The target was an SDR family NAD(P)-dependent oxidoreductase from Lactiplantibacillus plantarum, possibly just one domain of it. The site lay across a beta strand and two helices, a surface mixing hydrophobic side chains with polar and charged ones.

Here is the target sequence: MQSKLAVIIGGTSGVGKHTAIDLANQNYHVIIVGSRADKGRQAQADISQATGNQAVQLALADLSTKTDVQQFAHQLAAMTYSTQ

And here is the starting binder, a nanobody of 126 residues: QVQLVESGGGPVEAGGSLRLSCAASGRTDSILAMAWFRQAPGKEREFLSVLSWSDGSTSIADSVKGRFTMSRDPAKITVYLQMNGLKPEDTAVYYCAAMTIRISGRTGHPFILTDWGQGTQVTVSS

Modelled complex:
Amino acid sequence: MQSKLAVIIGGTSGVGKHTAIDLANQNYHVIIVGSRADKGRQAQADISQATGNQAVQLALADLSTKTDVQQFAHQLAAMTYSTQ
Amino acid sequence: QVQLVESGGGPVEAGGSLRLSCAASGRTDSILAMAWFRQAPGKEREFLSVLSWSDGSTSIADSVKGRFTMSRDPAKITVYLQMNGLKPEDTAVYYCAAMTIRISGRTGHPFILTDWGQGTQVTVSS
Repeated sequence: MQSKLAVIIGGTSGVGKHTAIDLANQNYHVIIVGSRADKGRQAQADISQATGNQAVQLALADLSTKTDVQQFAHQLAAMTYSTQ
Repeated sequence: QVQLVESGGGPVEAGGSLRLSCAASGRTDSILAMAWFRQAPGKEREFLSVLSWSDGSTSIADSVKGRFTMSRDPAKITVYLQMNGLKPEDTAVYYCAAMTIRISGRTGHPFILTDWGQGTQVTVSS
């Protein structure tokens, strides 16, 4: 159980998306975080296709609410194991 | 990179107690949170508890609430799992995880990396 997990806030576009591609090429399990489902699903598909990595997941965060990084990390720990 | 070493597992009789430890070393100044998981034979890995590094606050899974508590020693960069009232169903390999903030060297963009320990076996006999 040595999968590396990387979470990229703002990973659905721009430099965040490039960062997600870099990590997916290094065999990370990648979770990209963005606010828009259409953009996020397109980015998820683009990253999987560009890298061949099937372990790319999308998490949608509501930018209108204050986000506590520690609360998000807590949620991601639970998410990682709920998908297996 | 953060290296995690779990310890304190072993055999214990039902109703007994154990305290697991997880010591972090390496680039520990960027830790956001540390967590405990377990994996029983033939089962999926199960989330148990998470501790926020900034204030030491914890959250614990309903399945072990009232029996397990998580704590830390920030000077040693170590977290603990106190397990009381142990049952045979608690038999599993117990894993520690750490979530750290990292900066991509290529893009300068931040990301959160999760590192895992190798696990410690807990075996509860009836």

Numbering ran sequentially along each chain, with no antibody scheme. Nothing here was measured; every structure and every effect on binding was predicted.

At the start, the binder's CDR3 ran along the target's strand, pairing backbones with L5 and V7, and reached the helix carrying T19 and D22. CDR2 and the framework met the other helix, around the target's H74. Each round edited the best binder so far, which I'll call the incumbent.

In the first round the binder was changed by S104H, in CDR3. What followed for predicted binding was no net effect. Serine had only grazed the target's T19, whereas histidine lay against T19, D22 and L23. The extra contact brought no clear advantage, and the starting design stayed.

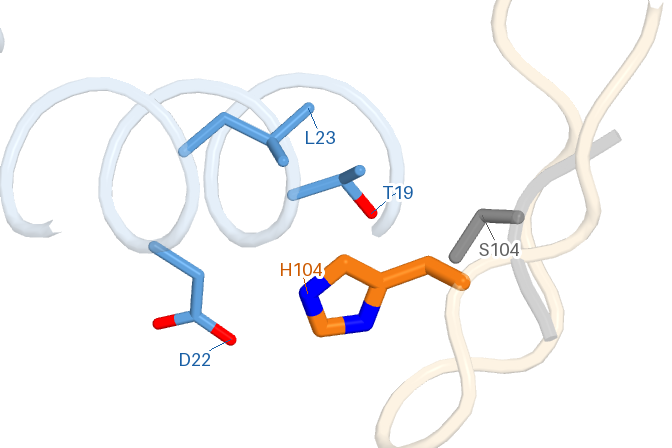
S104H, with the old side chain in gray, the new one in orange and the target's T19, D22 and L23 in blue. Here and below, any dashes link polar atoms that lie close in one sampled model; the discussion ignores those that don't recur across predictions.

The likely effect of A33V, in CDR1, was that binding got stronger. Alanine had made no lasting contact, but valine reached the target's A73 and H74. Next door, the binder's L32 settled against Q70 and A73 and gained a backbone hydrogen bond to Q70. A little more hydrophobic bulk seemed to seat this loop on the helix, outweighing some packing lost elsewhere. This became the incumbent.

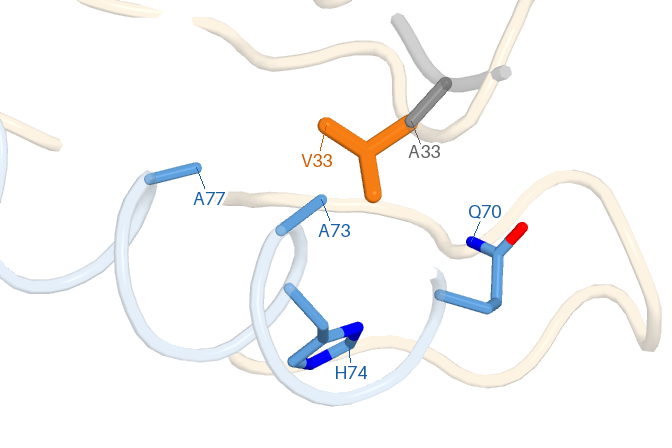
A33V beside the target's Q70, A73, H74 and A77.

Binding was modelled next for T114K, in CDR3, which hurt it badly. Threonine had only brushed the target's L5, yet with lysine no reliable pose emerged. A positive charge near the target's K4 may have been unwelcome, but the contacts did not explain so large a loss.

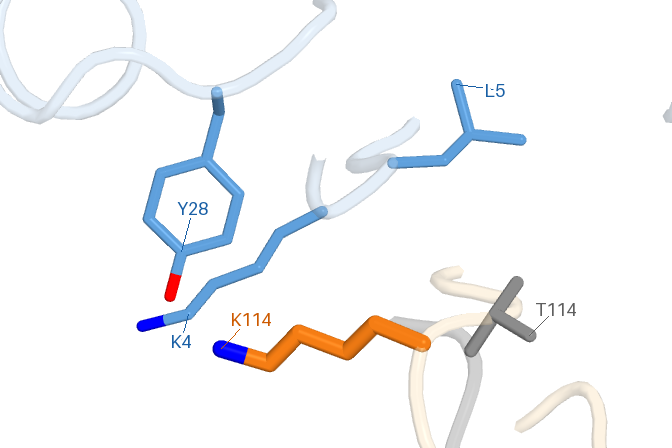
T114K laid onto the earlier design's pose, near the target's K4, L5 and Y28.

Predicted affinity after S52Y, S57K, S104L and I112M stood far below the incumbent's. The binder's S52 had hydrogen-bonded to the target's H74, and I112 had paired with the backbone of V7 while nestling against V7 and I9. The other two serines had hardly made contact. The variant could not be placed with confidence, and no single edit could be blamed.

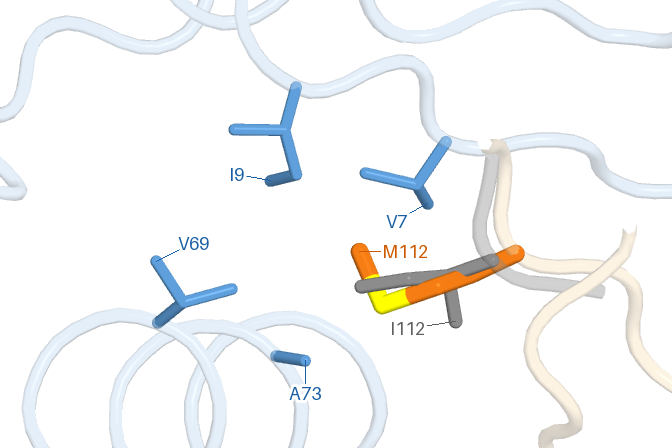
I112M among the target's V7, I9, V69 and A73.

The I112K variant would presumably bind far more weakly than the incumbent, and it had no convincing pose. Lysine still had the backbone atoms to pair with the target's V7, so the side chain was the likely problem: it brought a charge to where isoleucine had rested on the hydrophobic V7 and I9.

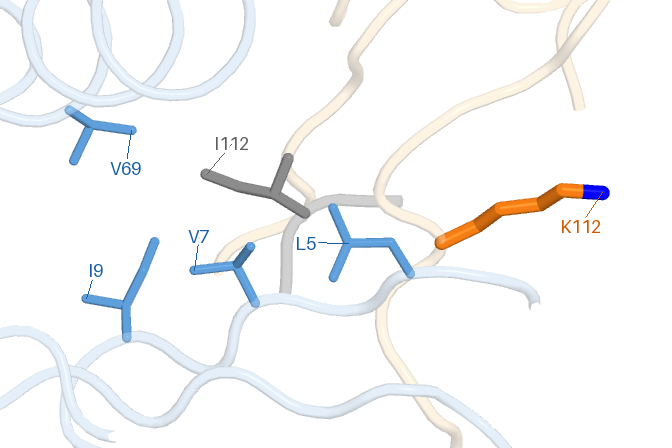
I112K laid onto the earlier design's pose, with the target's L5, V7, I9 and V69.

The binder was then changed by S52D and I112V. What followed for predicted binding was severe impairment, again without a trustworthy pose. Aspartate replaced the hydroxyl that had bonded to the target's H74, and valine offered one carbon less to V7 and I9. Either could have mattered.

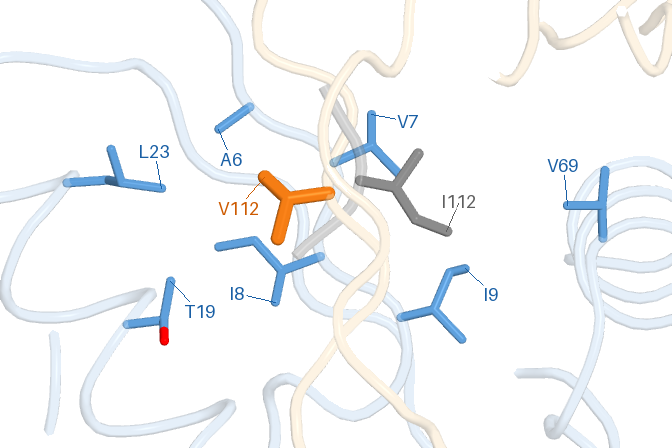
I112V near the target's strand from A6 to I9, and V69.

The likely effect of V33P with S52K was that binding got weaker. Proline kept valine's contacts with the target's A73 and H74, but lysine lost serine's hydrogen bond and merely skimmed Q70 and H74. The binder's L32 also lost its hold on V69 and its backbone bond to Q70. Proline might have bent CDR1, or lysine might have fitted poorly.

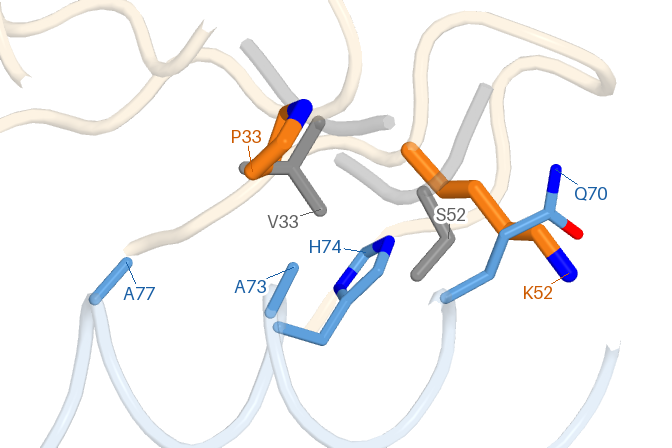
V33P and S52K facing the target's Q70, A73, H74 and A77.

Binding was modelled for S104H together with L113N, and the pair helped. Histidine again spread over the target's T19, D22 and L23, while asparagine gave up most of leucine's contact with Y28. The binder's F111 gained the target's A6, and its W116 gained Q2. S104H had been neutral before, but that was without V33, so the credit could not be assigned. Both edits were carried forward.

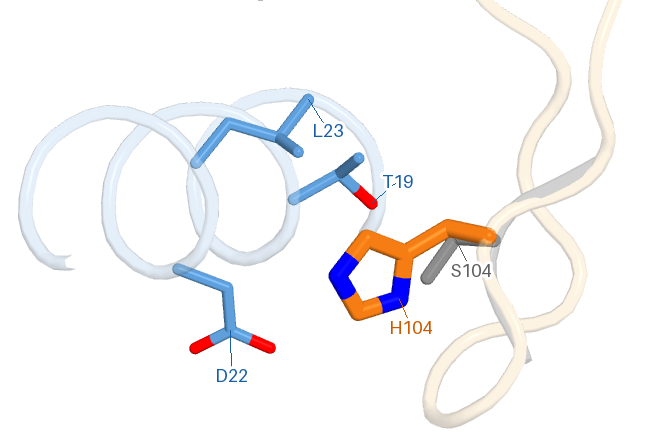
S104H against the target's T19, D22 and L23.

Predicted affinity after I112T stood far below the incumbent's, with no dependable pose. Threonine branches as isoleucine does, but is shorter and carries a hydroxyl. Taken with the lysine result, this suggested that the surface at the target's V7 needed a well-fitted hydrophobic partner as well as backbone pairing.

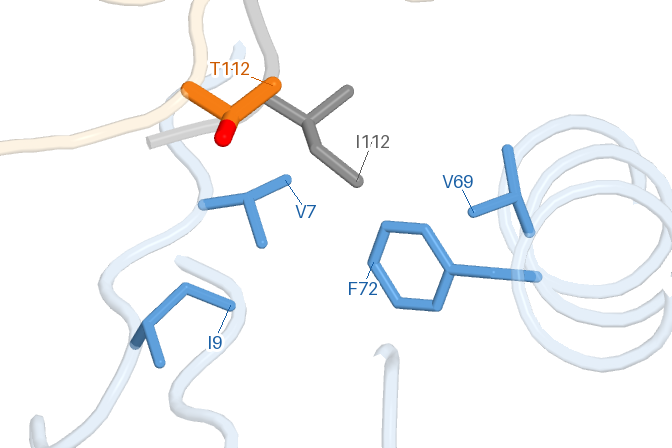
I112T with the target's V7, I9, V69 and F72.

The variant with S54N, S57G, S59A and F111Q would presumably bind far more weakly than the incumbent. The binder's S54 had leaned on the target's Q70, S57 had done little, S59 had hydrogen-bonded to H74, and F111 had covered A6, I8 and L23. No credible pose remained. Losing that hydroxyl and putting an amide on a hydrophobic patch were both plausible causes.

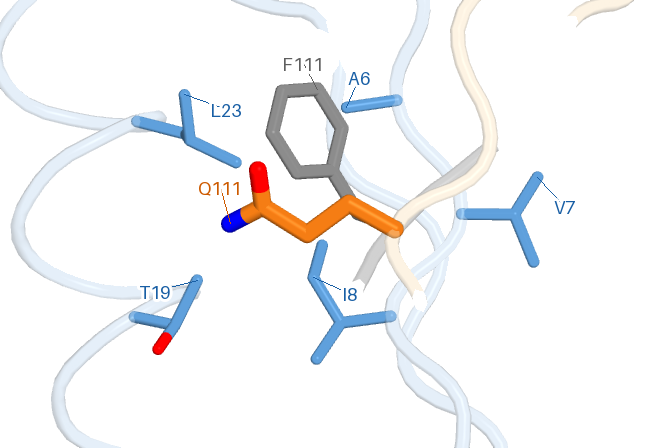
F111Q laid onto the earlier design's pose, by the target's A6, I8 and L23.

The binder was changed by L32F and M99F, in CDR1 and CDR3. What followed for predicted binding was a large impairment. Leucine had fitted against the target's V69, Q70 and A73, whereas F32 only glanced off L76. F99 kept L76 and reached T80 but lost A73 and A77. The binder's V33 and S52 lost their hold too, as though the two rings could not fit along the helix.

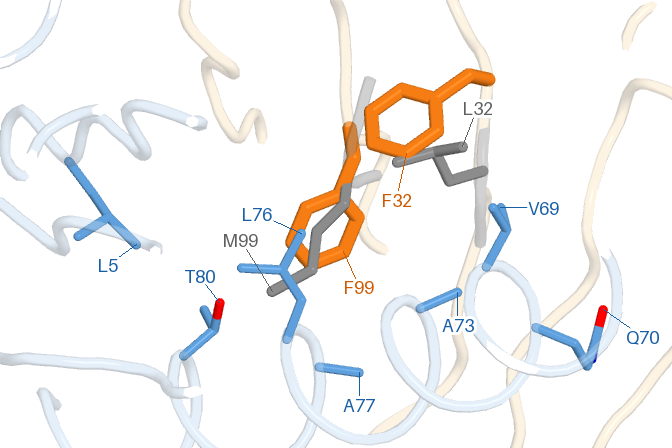
M99F and L32F along the target's helix from V69 to T80.

The likely effect of S54D, in CDR2, was that binding got stronger. Aspartate rested on the target's Q70 just as serine had. Farther away, the binder's H104 traded its contact with L23 for a hydrogen bond to D22. The local contacts did not explain the gain, though a negative charge might have suited the nearby K66 of the target. This became the incumbent.

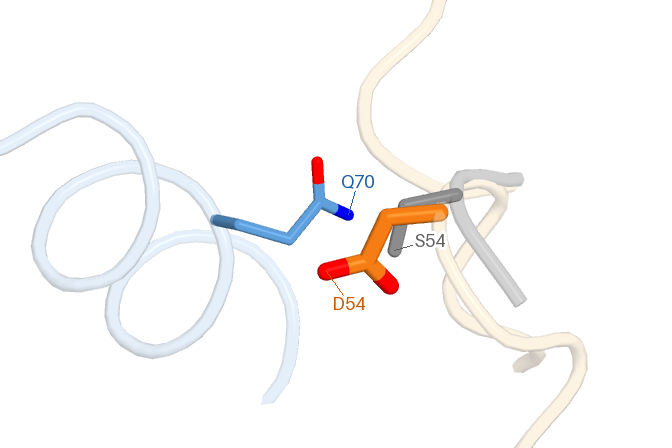
S54D next to the target's Q70.

Binding was modelled for V33I, H104F, T107I and F111R, which together hurt it greatly. The binder took a different pose. F104 and R111 had no stable partners, I107 had lost threonine's hydrogen bond to the target's T19, and I33 had left A73 and H74 for faint contacts elsewhere. With so many interactions altered at once, the cause could not be singled out.

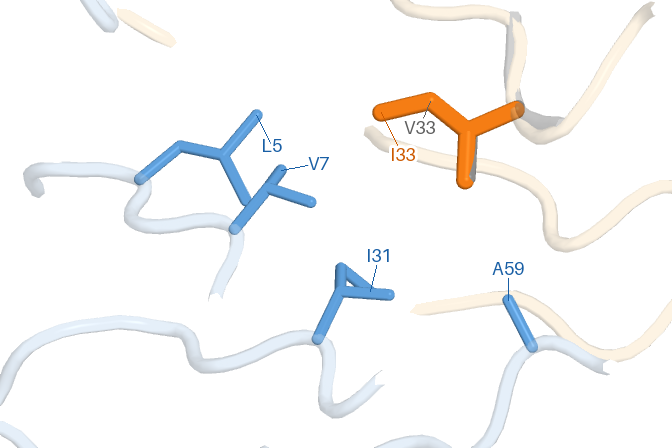
V33I, with the old binder laid onto the new pose, near the target's L5, V7, I31 and A59.

Predicted affinity after L32V, T58I, S59D and R106E stood below the incumbent's. The shorter V32 scarcely reached the target's Q70 and A73. Position 58 stayed peripheral, and D59 kept the hydrogen bond to H74 but lost the packing. At 106, a salt bridge with the target's D22 gave way to two neighbouring negative charges. Lost packing and repulsion may both have contributed.

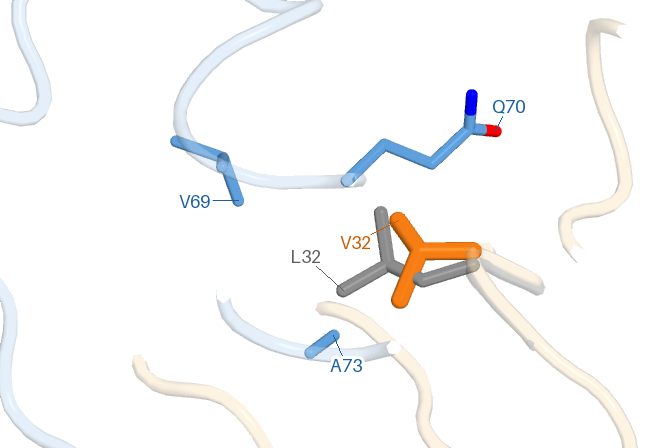
L32V opposite the target's V69, Q70 and A73.

The L32K variant would presumably bind far more weakly than the incumbent. Lysine kept none of leucine's contacts with the target's V69, Q70 and A73. The pose shifted, and the binder's V33 and S52 came away from the helix too. This lone edit suggested that leucine's hydrophobic fit helped hold its neighbours in place.

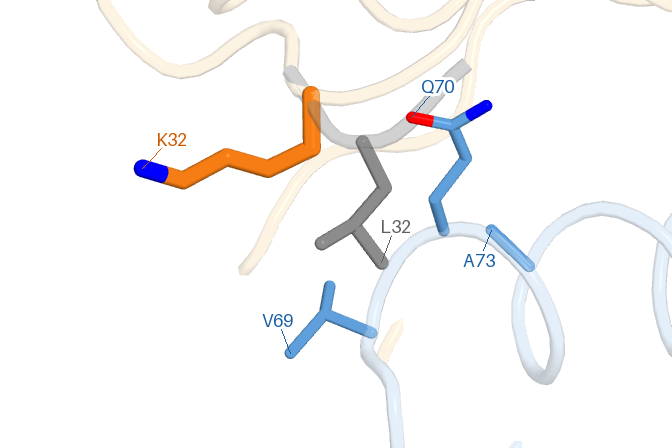
L32K near the target's V69, Q70 and A73.

The binder was changed by S52T, M99Y, R106N and N113G. What followed for predicted binding was enhancement. Threonine kept the hydrogen bond to the target's H74 and added packing on Q70. Tyrosine held L76 and A77, though not A73. N106 gave up the salt bridge with D22, and position 113 remained marginal. Meanwhile the binder's D54 gained a salt bridge with K66 and a hydrogen bond to Q70. No edit was isolated, and all four were carried forward.

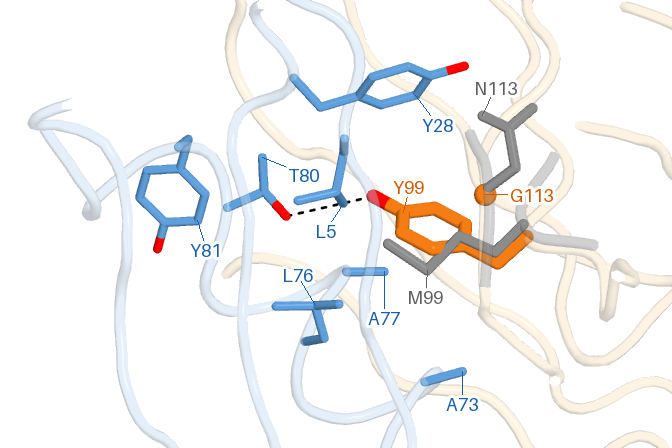
M99Y and N113G, with the target's L5, Y28, L76 and A77.

The likely effect of L32N with T52S was that binding got much weaker. Both positions lost all lasting contact, and the binder's D54 lost its salt bridge with the target's K66. Serine had served at 52 in earlier incumbents, so I would suspect the polar asparagine on the target's V69 and A73, although this pair could not prove it.

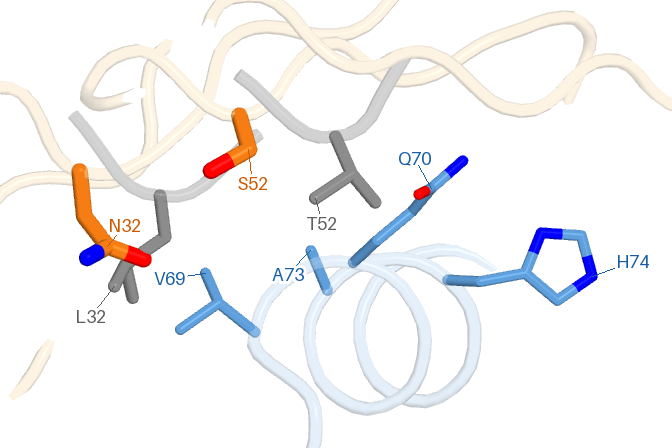
L32N and T52S by the target's V69, Q70, A73 and H74.

Binding was modelled for I31S, W53Y, Y99I and G113M, which hurt it severely. Positions 31 and 53 lost their light touch on the target's Q70, and I99 hardly reached L76 and A77. M113 did gain K4 and Y28, but the binder's L32 slipped off V69 and Q70. New contacts at the edge apparently could not repay losses along the helix.

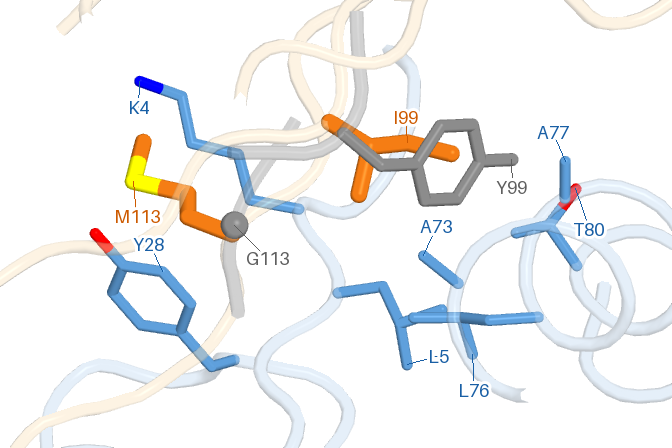
Y99I and G113M, with the target's K4, Y28, L76 and A77.

Predicted affinity after T52M stood far below the incumbent's. Methionine lay across the target's Q70, Q71 and H74, touching more residues than threonine had, but it lacked the hydrogen bond to H74. The binder's L32 also lost its backbone bond to Q70. Together with the tyrosine, aspartate and lysine variants, this pointed to a need for a small side chain with a hydroxyl.

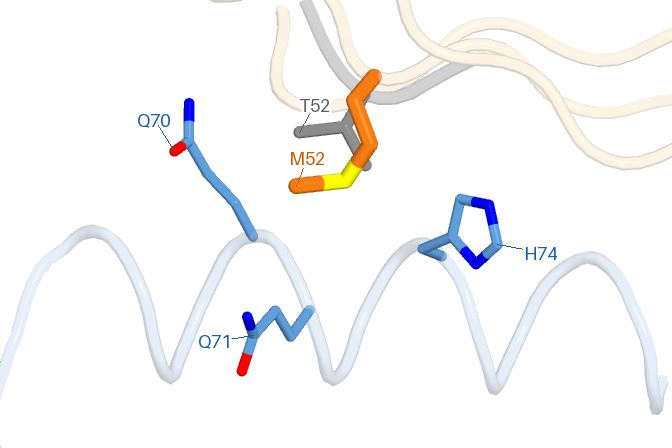
T52M against the target's Q70, Q71 and H74.

The best design overall was therefore the one from round sixteen, carrying A33V, S52T, S54D, M99Y, S104H, R106N and L113G relative to the start. It was predicted to bind far better than the starting nanobody, with a confidently modelled interface.

Here is its sequence: QVQLVESGGGPVEAGGSLRLSCAASGRTDSILVMAWFRQAPGKEREFLSVLTWDDGSTSIADSVKGRFTMSRDPAKITVYLQMNGLKPEDTAVYYCAAYTIRIHGNTGHPFIGTDWGQGTQVTVSS

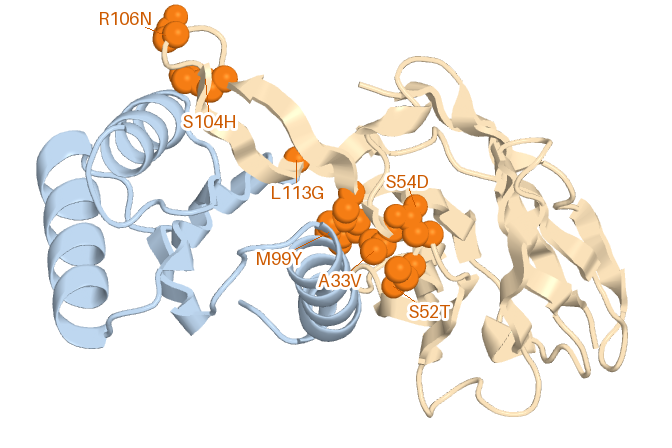
The final complex, with the target in pale blue, the binder in pale orange and the side chains that differ from the start as orange spheres.

So what did this target want from a binder? Along the helix from K66 to A78, the predictions favored leucine at binder position 32 and valine at 33, covering the target's V69, Q70, A73 and H74. They favored a small hydroxyl side chain at 52, bonded to H74, and aspartate at 54, within reach of K66 and Q70. The binder's S59 also bonded to H74, and its Y99 covered L76 and A77, though neither was tested alone.

On the strand, the predictions favored isoleucine at 112, paired with the backbone of the target's V7 and fitted against V7 and V69. The binder's F111 covered A6, I8 and L23, while its H104, T107 and H109 supplied hydrogen bonds to D22, T19 and the backbone of I9. The individual worth of those four was less certain, and the salt bridge from 106 appeared dispensable.

The predictions argued against charged or polar side chains at 32 and 112, long ones at 52, and lysine at 114. Above all they favored a close fit, with the hydrogen bonds preserved, over simply touching more of the target.